User: The target is a head decoration protein from Phycisphaerae bacterium.

Target sequence: MASYTFTSGSVLQSGATQGALAGEAINAGEFVYLDPSDGKARKAECDATVDKAKVAGIAVNSAVAGQPISYVASGEVTVNAAFLSVGLLLVLSPTAGKCMDVGDLVNTQYVTVIGWSTAADKLKVNLAHSGIQRNPAP

Starting binder: DLEKEIEKVAKKVEKALKKKGLKEEDLIVRYGDGKEREVSYIKEFISPLKSGSEFNAVFEVKTKKTSYLVVVIGEIDEEDEEPFFIINILKQ

Backbone model:
């Protein structure tokens, strides 16, 4: 299984929400970046550009293009996903807006840390924007 | 004190890397900013977050034969004496 799908059913936060306009359709529970071309939030992914890998946070509401979206960049969130093992180190996935286990990273994917699972339905958001790509040695 | 807890984490990261064959002359590097340092500088690659209680690191360790991706994530709890953290070391 390469990625996890979250739906934010309730959010427990220690940090403030931040806001932007959505540049495309985004569902609650998806990870977003801020597009430098227009400042709008779009779904992040680790296998395109370094900019798309710079996760700004996890969306707490759904929006269509042009509508406001709120996201959190820190703190613990509850996700509608009672299937996480505790203590997983989670990274941005190549599937837009989704995360995966760090061990699933493959060649050329950017390494963007999302956080770790604190319970089967809880994620502690801890973002690291490394700019490093997986590049296995010959 | 966050700095002291980061030092404890850095020592444990270094120990884990020595089990993988890390030597003192090996270099660590954070691509993105291009800085290369000796392995004794690992604590400087562990970044505190604005919360003051959380930290992370993502860097590469270059040895003569291979490279490793190192990912560290964690936090301190004022009620616990030891920091909580997760280390992953992947062959790069």
């Amino acid at each position: 299984m390469a990625s996890y799908t979250f739906t934010s059913g309730s959010v427990l936060q220690s940090g403030a929400t931040q806001g932007a306009l959505a540049g495309e359709a985004i569902n609650a529970g998806e990870f977003v970046y801020l597009d430098p071309s227009d400042g709008k939030a779009r779904k992040a992914e680790c296998d395109a550009t370094v900019d798309k890998a710079k996760v700004a946070g996890i969306a707490v509401n759904s929006a269509v293009a042009g509508q406001p979206i709120s996201y959190v960049a820190s703190g613990e969130v509850t996700v509608n996903a009672a299937f996480l093992s505790v203590g997983l180190l989670l990274v941005l996935s190549p599937t837009a807006g989704k995360c995966m286990d760090v061990g699933d990273l493959v060649n050329t994917q950017y390494v963007t840390v999302i956080g770790w699972s604190t319970a089967a339905d809880k994620l502690k958001v801890n973002l690291a924007h490394s700019g490093i790509q997986r590049n296995p040695a010959p | 004190d966050l700095e002291k807890e980061i030092e404890k984490v850095a020592k444990k990261v270094e120990k884990a890397l020595k089990k993988k064959g890390l030597k003192e002359e090996d270099l660590i590097v954070r691509y993105g900013d291009g800085k290369e340092r000796e392995v004794s500088y690992i604590k400087e690659f562990i970044s505190p977050l604005k919360s003051g209680s959380e930290f992370n690191a993502v860097f590469e360790v270059k040895t003569k034969k291979t490279s490793y991706l190192v990912v560290v994530i964690g936090e301190i709890d004022e009620e616990d004496e030891e920091p909580f953290f997760i280390i992953n070391i992947l062959k790069q």

Expert: All structures and binding outcomes here are computed predictions, not measurements.

User: In the first trial, the mutation is at binder Leu69, which rests against target Val111 and Ile132. Can you say whether the binder attaches better after p.Leu69Phe?

Expert: No, it is predicted to attach less well. Phe69 meets the same residues, while binder Gln92 loses its hydrogen bond to target Arg134. The rigid ring probably fits this nonpolar patch less comfortably than leucine. The starting design remains the parent.

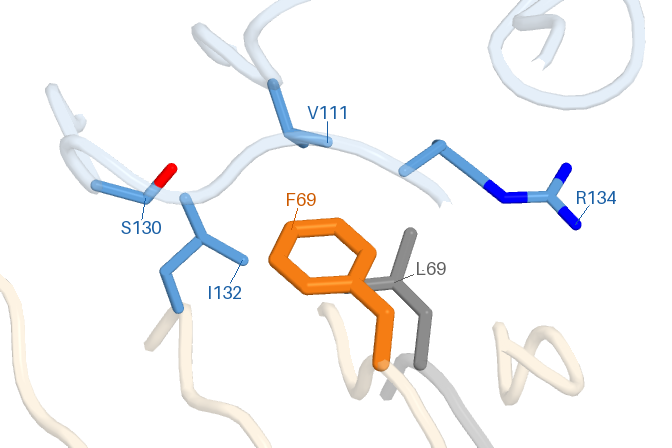
The p.Leu69Phe site near target Val111, Ile132 and Arg134, with the old side chain gray, the new one orange and target residues blue. The close-ups each come from a single predicted structure, whose polar contacts are dashed; the description keeps to bonds found in a majority of the models.

User: Binder Glu54 forms a salt bridge with target Lys124. Does p.Glu54Trp make this a better binder?

Expert: No, a far worse one in the prediction. Trp54 lies against target Asn126 and the salt bridge is gone. Despite new contacts elsewhere, a bulky, uncharged ring seems poorly suited to these polar neighbours.

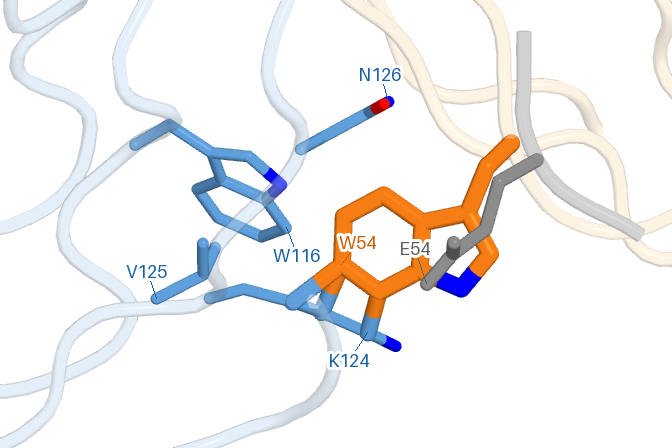
The p.Glu54Trp site with target Trp116, Lys124, Val125 and Asn126.

User: Back at binder Leu69, beside target Val111 and Ile132, assess whether p.Leu69Trp damages binding.

Expert: It does; predicted binding suffers badly. No reliable bound arrangement emerges, so there are no new contacts to describe. Together with the phenylalanine result, this suggests limited room, with the larger ring costing more.

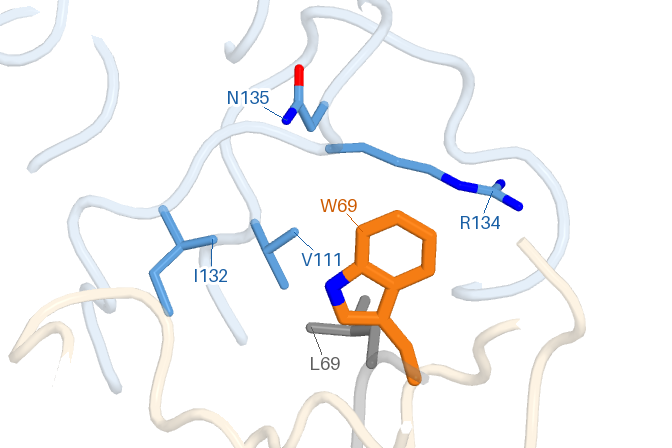
The p.Leu69Trp site with target Val111, Ile132, Arg134 and Asn135.

User: Binder Gly74 grazes target Trp116 and Asn126, and binder Asn88 sits against target Leu89 and Val102. Good or bad for binding: p.Gly74Pro + p.Asn88Leu?

Expert: Very bad, as modelled. Again the binder has no dependable placement on the target. Proline lacks a backbone NH and could disrupt the strand that holds position 74, but the two mutations cannot be judged separately.

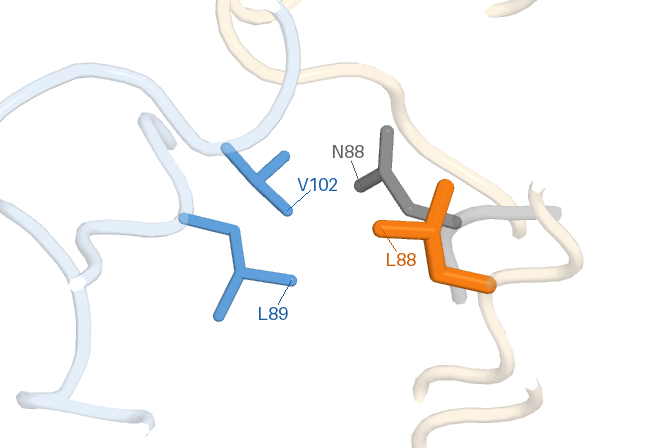
The p.Asn88Leu site with target Leu89 and Val102.

User: The backbone of binder Phe55 hydrogen-bonds to target Asn126, while binder Ile73 contacts target Leu89, Gly115, Trp116 and Asn126. Does the binder attach better after p.Phe55Glu + p.Ile73Val?

Expert: No, it is expected to attach much less well. Glu55 loses the backbone bond, and the shorter Val73 keeps only Leu89 and Trp116. Binder Asn56 also lets go of target Leu127 and Ala128, though it gains a bond to the Asn126 backbone. A looser fit around Asn126 is plausible, and either mutation could be responsible.

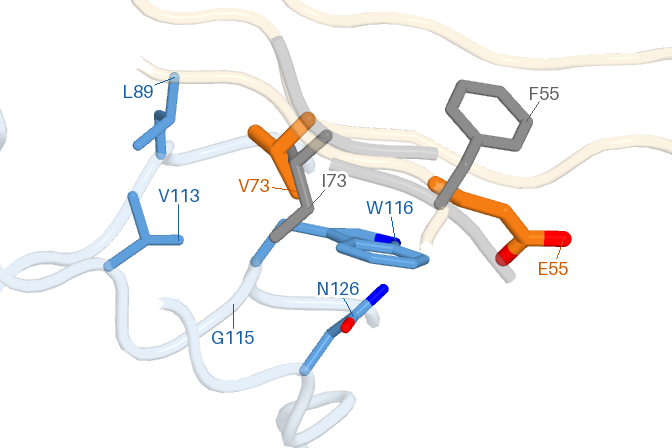
The p.Phe55Glu + p.Ile73Val sites with target Leu89, Val113, Gly115, Trp116 and Asn126.

User: Binder Ile73 again, nestled among target Leu89, Gly115, Trp116 and Asn126: does p.Ile73Met make a better binder?

Expert: No, the prediction is a worse one. Met73 keeps those neighbours and adds target Val113, so lost contacts are not the explanation. Isoleucine is branched and favors strands, and it may fill this spot more firmly than flexible methionine.

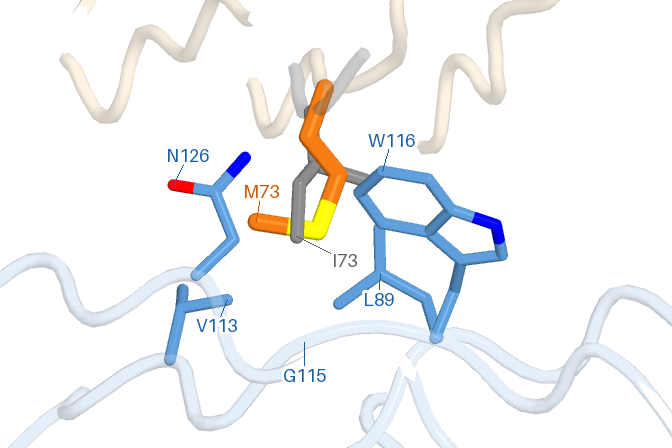
The p.Ile73Met site with target Leu89, Val113, Gly115, Trp116 and Asn126.

User: Binder Asn88 touches target Leu89 and Val102. Assess whether p.Asn88Lys damages binding.

Expert: It doesn't; predicted binding improves, and this design becomes the parent. Lys88 rests on Val102, without the Leu89 contact or any new salt bridge, so the contacts do not account for the gain. Perhaps its hydrocarbon stem suits the valine while its charged tip stays in water.

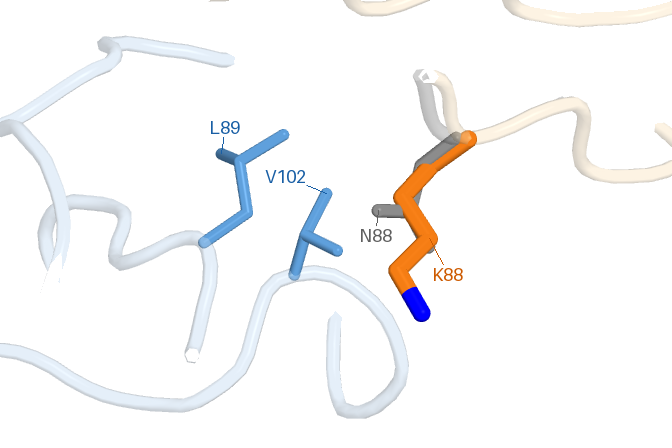
The p.Asn88Lys site with target Leu89 and Val102.

User: In this parent, binder Phe55 only brushes target Asn126, and binder Val58 lies against target Val111 and Ser130. Good or bad for binding: p.Phe55Ser + p.Val58Trp?

Expert: Bad, by a large predicted margin. Ser55 still brushes Asn126, and Trp58 adds target Ile132 to valine's contacts, but binder Asn56 loses its bond to the backbone of target Leu127. The large ring may displace the strand, although removing Phe55 could matter as much.

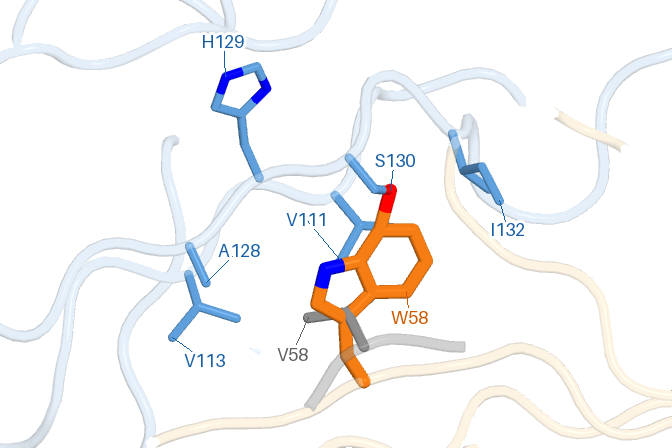
The p.Val58Trp site with target Val111, Val113, Ala128, Ser130 and Ile132.

User: Binder Glu54 still has its salt bridge to target Lys124. Can you say whether attachment is better after p.Glu54Leu?

Expert: No, the computed attachment is weaker. Like tryptophan, Leu54 gives up the salt bridge and settles against target Asn126. A nonpolar side chain seems a poor exchange for glutamate here.

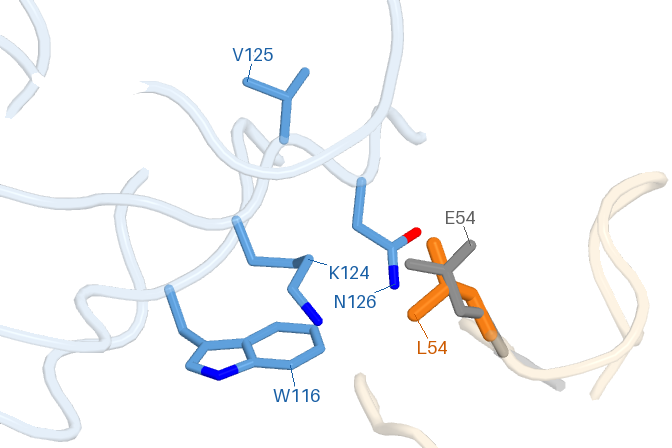
The p.Glu54Leu site with target Trp116, Lys124, Val125 and Asn126.

User: Binder Phe55 skims target Asn126. The binder's last residue, Gln92, lies along target Arg134 and Asn135 and hydrogen-bonds to Arg134 and the backbones of Asn135 and Ala137. Does p.Phe55Tyr + p.Gln92Arg make a better binder?

Expert: No, a much worse one is predicted. Tyr55 skims Asn126 as before, while Arg92 loses those hydrogen bonds and keeps only its contact with Asn135. A positive charge beside Arg134 is a likely problem, but this trial does not isolate it from the tyrosine.

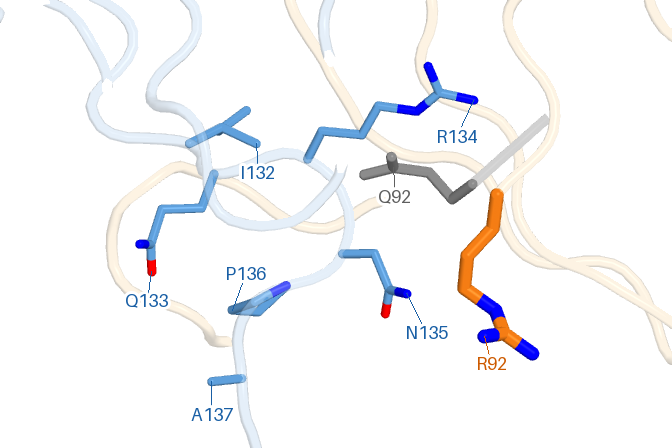
The p.Gln92Arg site with target Ile132 through Ala137.

User: Binder Phe45, in a loop, has no lasting contact with the target, and binder Phe84 leans on target Trp116. Assess whether p.Phe45Leu + p.Phe84Asn damages binding.

Expert: It doesn't; modelled binding improves, and both mutations join Lys88 in the new parent. Leu45 also makes no lasting contact, Asn84 still meets Trp116, and binder Gly32 gains a backbone-to-backbone hydrogen bond with target Ser130. The binder may be settling a little differently, but neither mutation can take the credit alone.

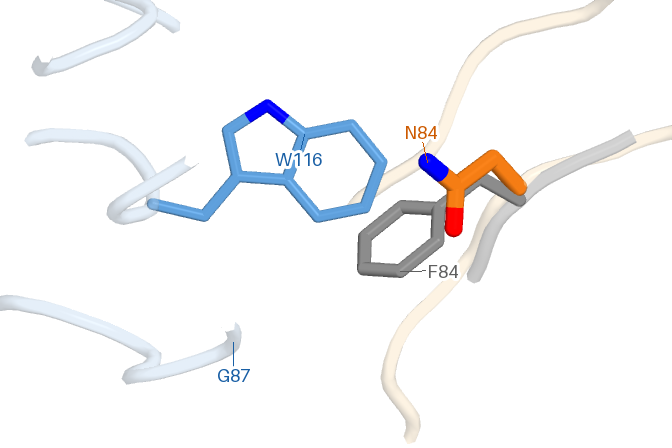
The p.Phe84Asn site with target Gly87 and Trp116.

User: Binder Glu54 now makes only glancing contact with target Lys124, Val125 and Asn126. Good or bad for binding on this parent: p.Glu54Leu?

Expert: Bad again, by prediction. Leu54 grazes target Ser74, Gly75, Trp116, Val125 and Asn126, and the backbone of binder Gly74 gains a bond to Asn126. There is no steady salt bridge to lose this time, so that bond cannot be the whole story. Glutamate may help through looser attraction to Lys124, or by tolerating water better.

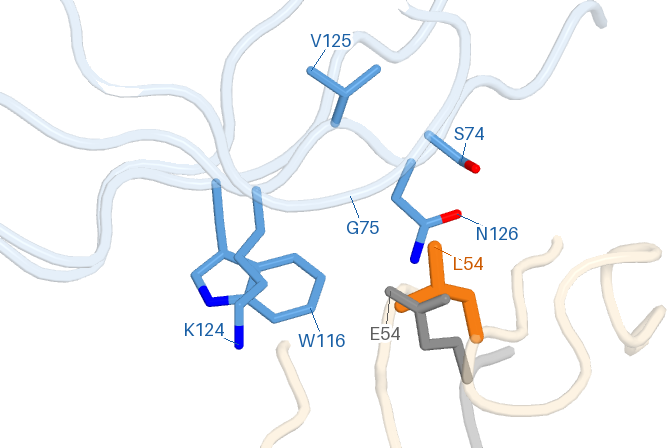
The p.Glu54Leu site with target Ser74, Gly75, Trp116, Lys124, Val125 and Asn126.

User: Binder Ile76 sits in a strand with no consistent target contact. Does the binder attach better after p.Ile76Val?

Expert: No, it is predicted to attach about as before. Val76 has no consistent contact either. Binder Gln92 gains a backbone bond to target Ala137, while binder Asn56 slips off target Ala128. Exchanging similar branched residues away from the interface probably matters little, and the parent keeps Ile76.

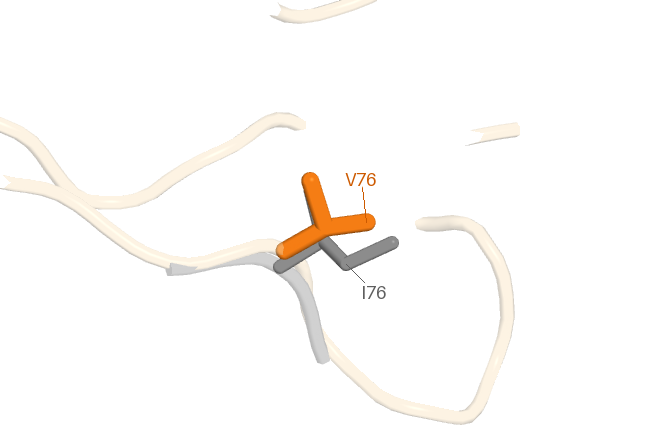
The p.Ile76Val site, with no target residue near enough to be drawn.

User: Binder Glu75 lies against target Trp116 and forms a salt bridge with target Lys124. Binder Leu90 contacts target Val102 and Arg134. Does p.Glu75Arg + p.Leu90Gln make a better binder?

Expert: No, a far worse one as computed. Arg75 keeps Trp116 but loses Lys124, Gln90 only grazes its neighbours, and the backbone bond from binder Phe55, present in this parent, to target Asn126 disappears. Repulsion from Lys124 and poorer nonpolar packing on Val102 could each contribute.

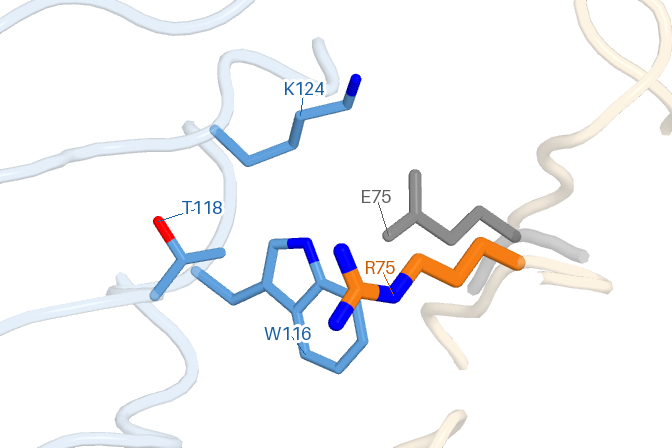
The p.Glu75Arg site with target Trp116, Thr118 and Lys124.

User: Binder Gly74 is just within reach of target Trp116 and Asn126. Assess whether p.Gly74Leu damages binding.

Expert: It does; predicted binding suffers severely. Leu74 makes no stable target contact, and binder Phe55 and Ile73 both lose their hold on target Asn126, although binder Asn56 moves against it. The harm looks indirect: the strand may need glycine's small size or backbone freedom, which would also fit the earlier proline trial.

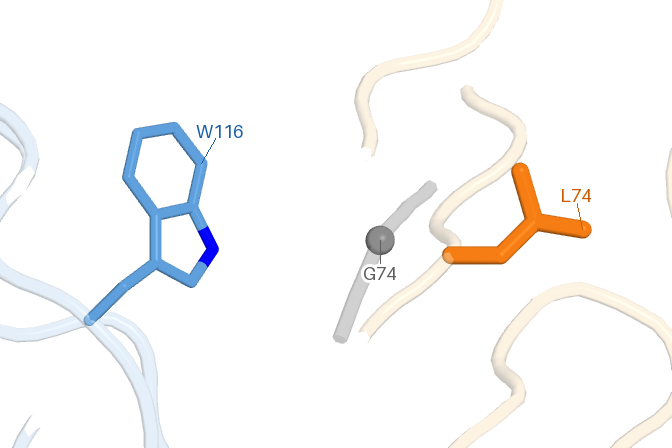
The p.Gly74Leu site with target Trp116.

User: Binder Asn56 hydrogen-bonds to target Asn126 and the Leu127 backbone, and touches target Ala128. Good or bad for binding: p.Asn56Ser?

Expert: Bad, in the prediction. Ser56 keeps the bond to Asn126 but loses Leu127 and Ala128. Asparagine's longer amide can both donate and accept hydrogen bonds, and serine is probably too short to span the same partners.

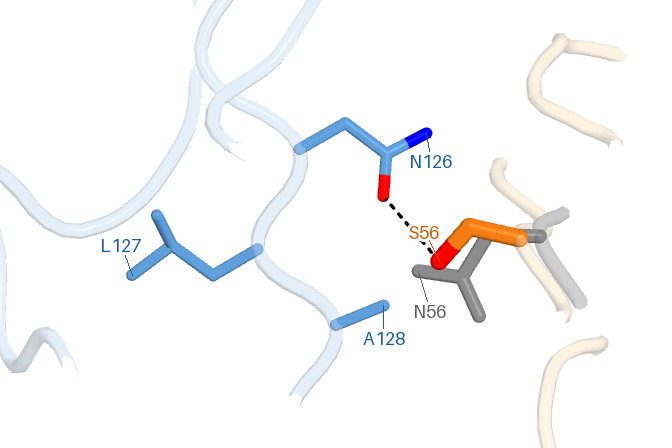
The p.Asn56Ser site with target Asn126, Leu127 and Ala128.

User: In a binder loop, Tyr31 lightly touches target Ser130 and Ile132, and Gly32 bonds backbone to backbone with Ser130. Is attachment better after p.Tyr31Ile + p.Gly32Gln?

Expert: No, it is expected to be much weaker. Ile31 sits more closely on Ser130 and Ile132, but Gln32 lacks the backbone bond and only brushes target Ala128, which binder Asn56 no longer contacts. The loop may depend on a shape that glycine allows, though the effect of losing tyrosine cannot be separated out.

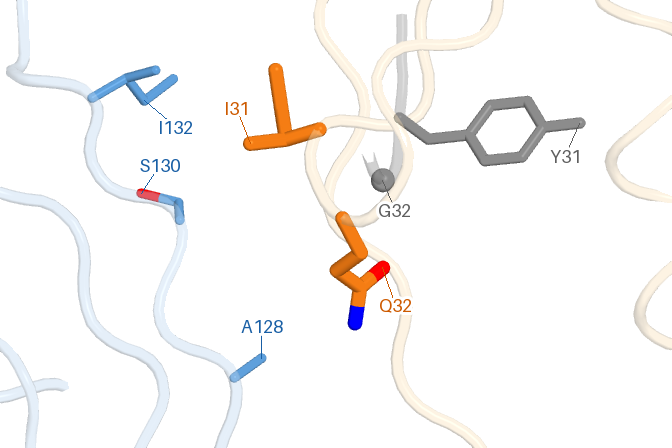
The p.Tyr31Ile + p.Gly32Gln sites with target Ala128, Ser130 and Ile132, the old binder superimposed on the new pose.

User: Binder Glu75 rests on target Trp116 and pairs its charge with target Lys124. Does p.Glu75Gln make a better binder?

Expert: No, it is predicted to be about the same, and the parent keeps Glu75. Gln75 stays on Trp116 and replaces the salt bridge with a hydrogen bond to Lys124. A side chain of this length that can accept a hydrogen bond appears sufficient, even without a charge.

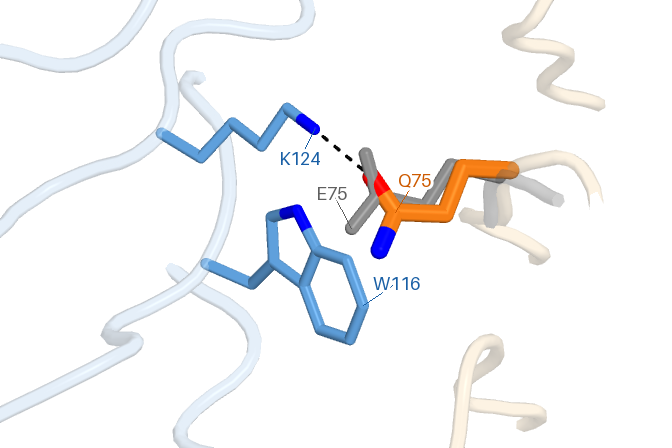
The p.Glu75Gln site with target Trp116 and Lys124.

User: Which design comes out best overall?

Expert: The one carrying p.Phe45Leu + p.Phe84Asn + p.Asn88Lys. It is predicted to bind better than the starting design, and its interface is modelled with confidence.

Final binder: DLEKEIEKVAKKVEKALKKKGLKEEDLIVRYGDGKEREVSYIKELISPLKSGSEFNAVFEVKTKKTSYLVVVIGEIDEEDEEPNFIIKILKQ

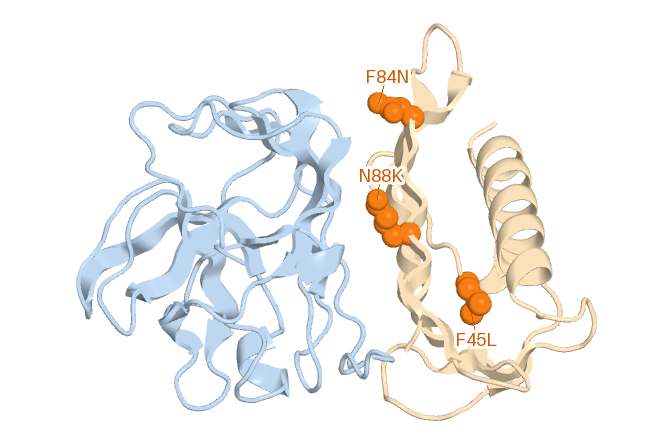
The whole final complex, with the target pale blue, the binder pale orange and side chains that differ from the start as orange spheres.

User: What does this target want from a binder?

Expert: The predictions favor strands that lay moderately sized nonpolar side chains across the target's Leu89, Val102, Val111 and Trp116. Binder Val58, Leu69, Val71, Ile73, Ile86 and Leu90 do this work. Leucine is preferred to aromatic rings at 69, and isoleucine to methionine at 73, while Val71 and Ile86 are untested. Lysine is favored over asparagine at 88, where it touches both Val102 and Leu89 in the final model. Asn84 is accommodated beside Trp116, at least alongside Leu45.

Around that patch, the predictions favor polar partners: glutamate at binder position 54 and glutamate or glutamine at 75, near target Lys124, and asparagine at 56 for target Asn126 and Leu127. Binder Gln92 bonds to target Gln133 through Asn135, and the backbones of binder Gly32, Phe55 and Lys91 bond to target Ser130, Asn126 and Arg134, respectively.

The predictions argue against nonpolar residues at binder position 54, rings at 69, shortening Asn56 and replacing Gly74. Arginine at 75 or 92, tryptophan at 58, glutamine at 90 and replacing Phe55 or Gly32 also look risky, though that evidence comes only from paired mutations. Touching more of the target does not in itself improve predicted binding.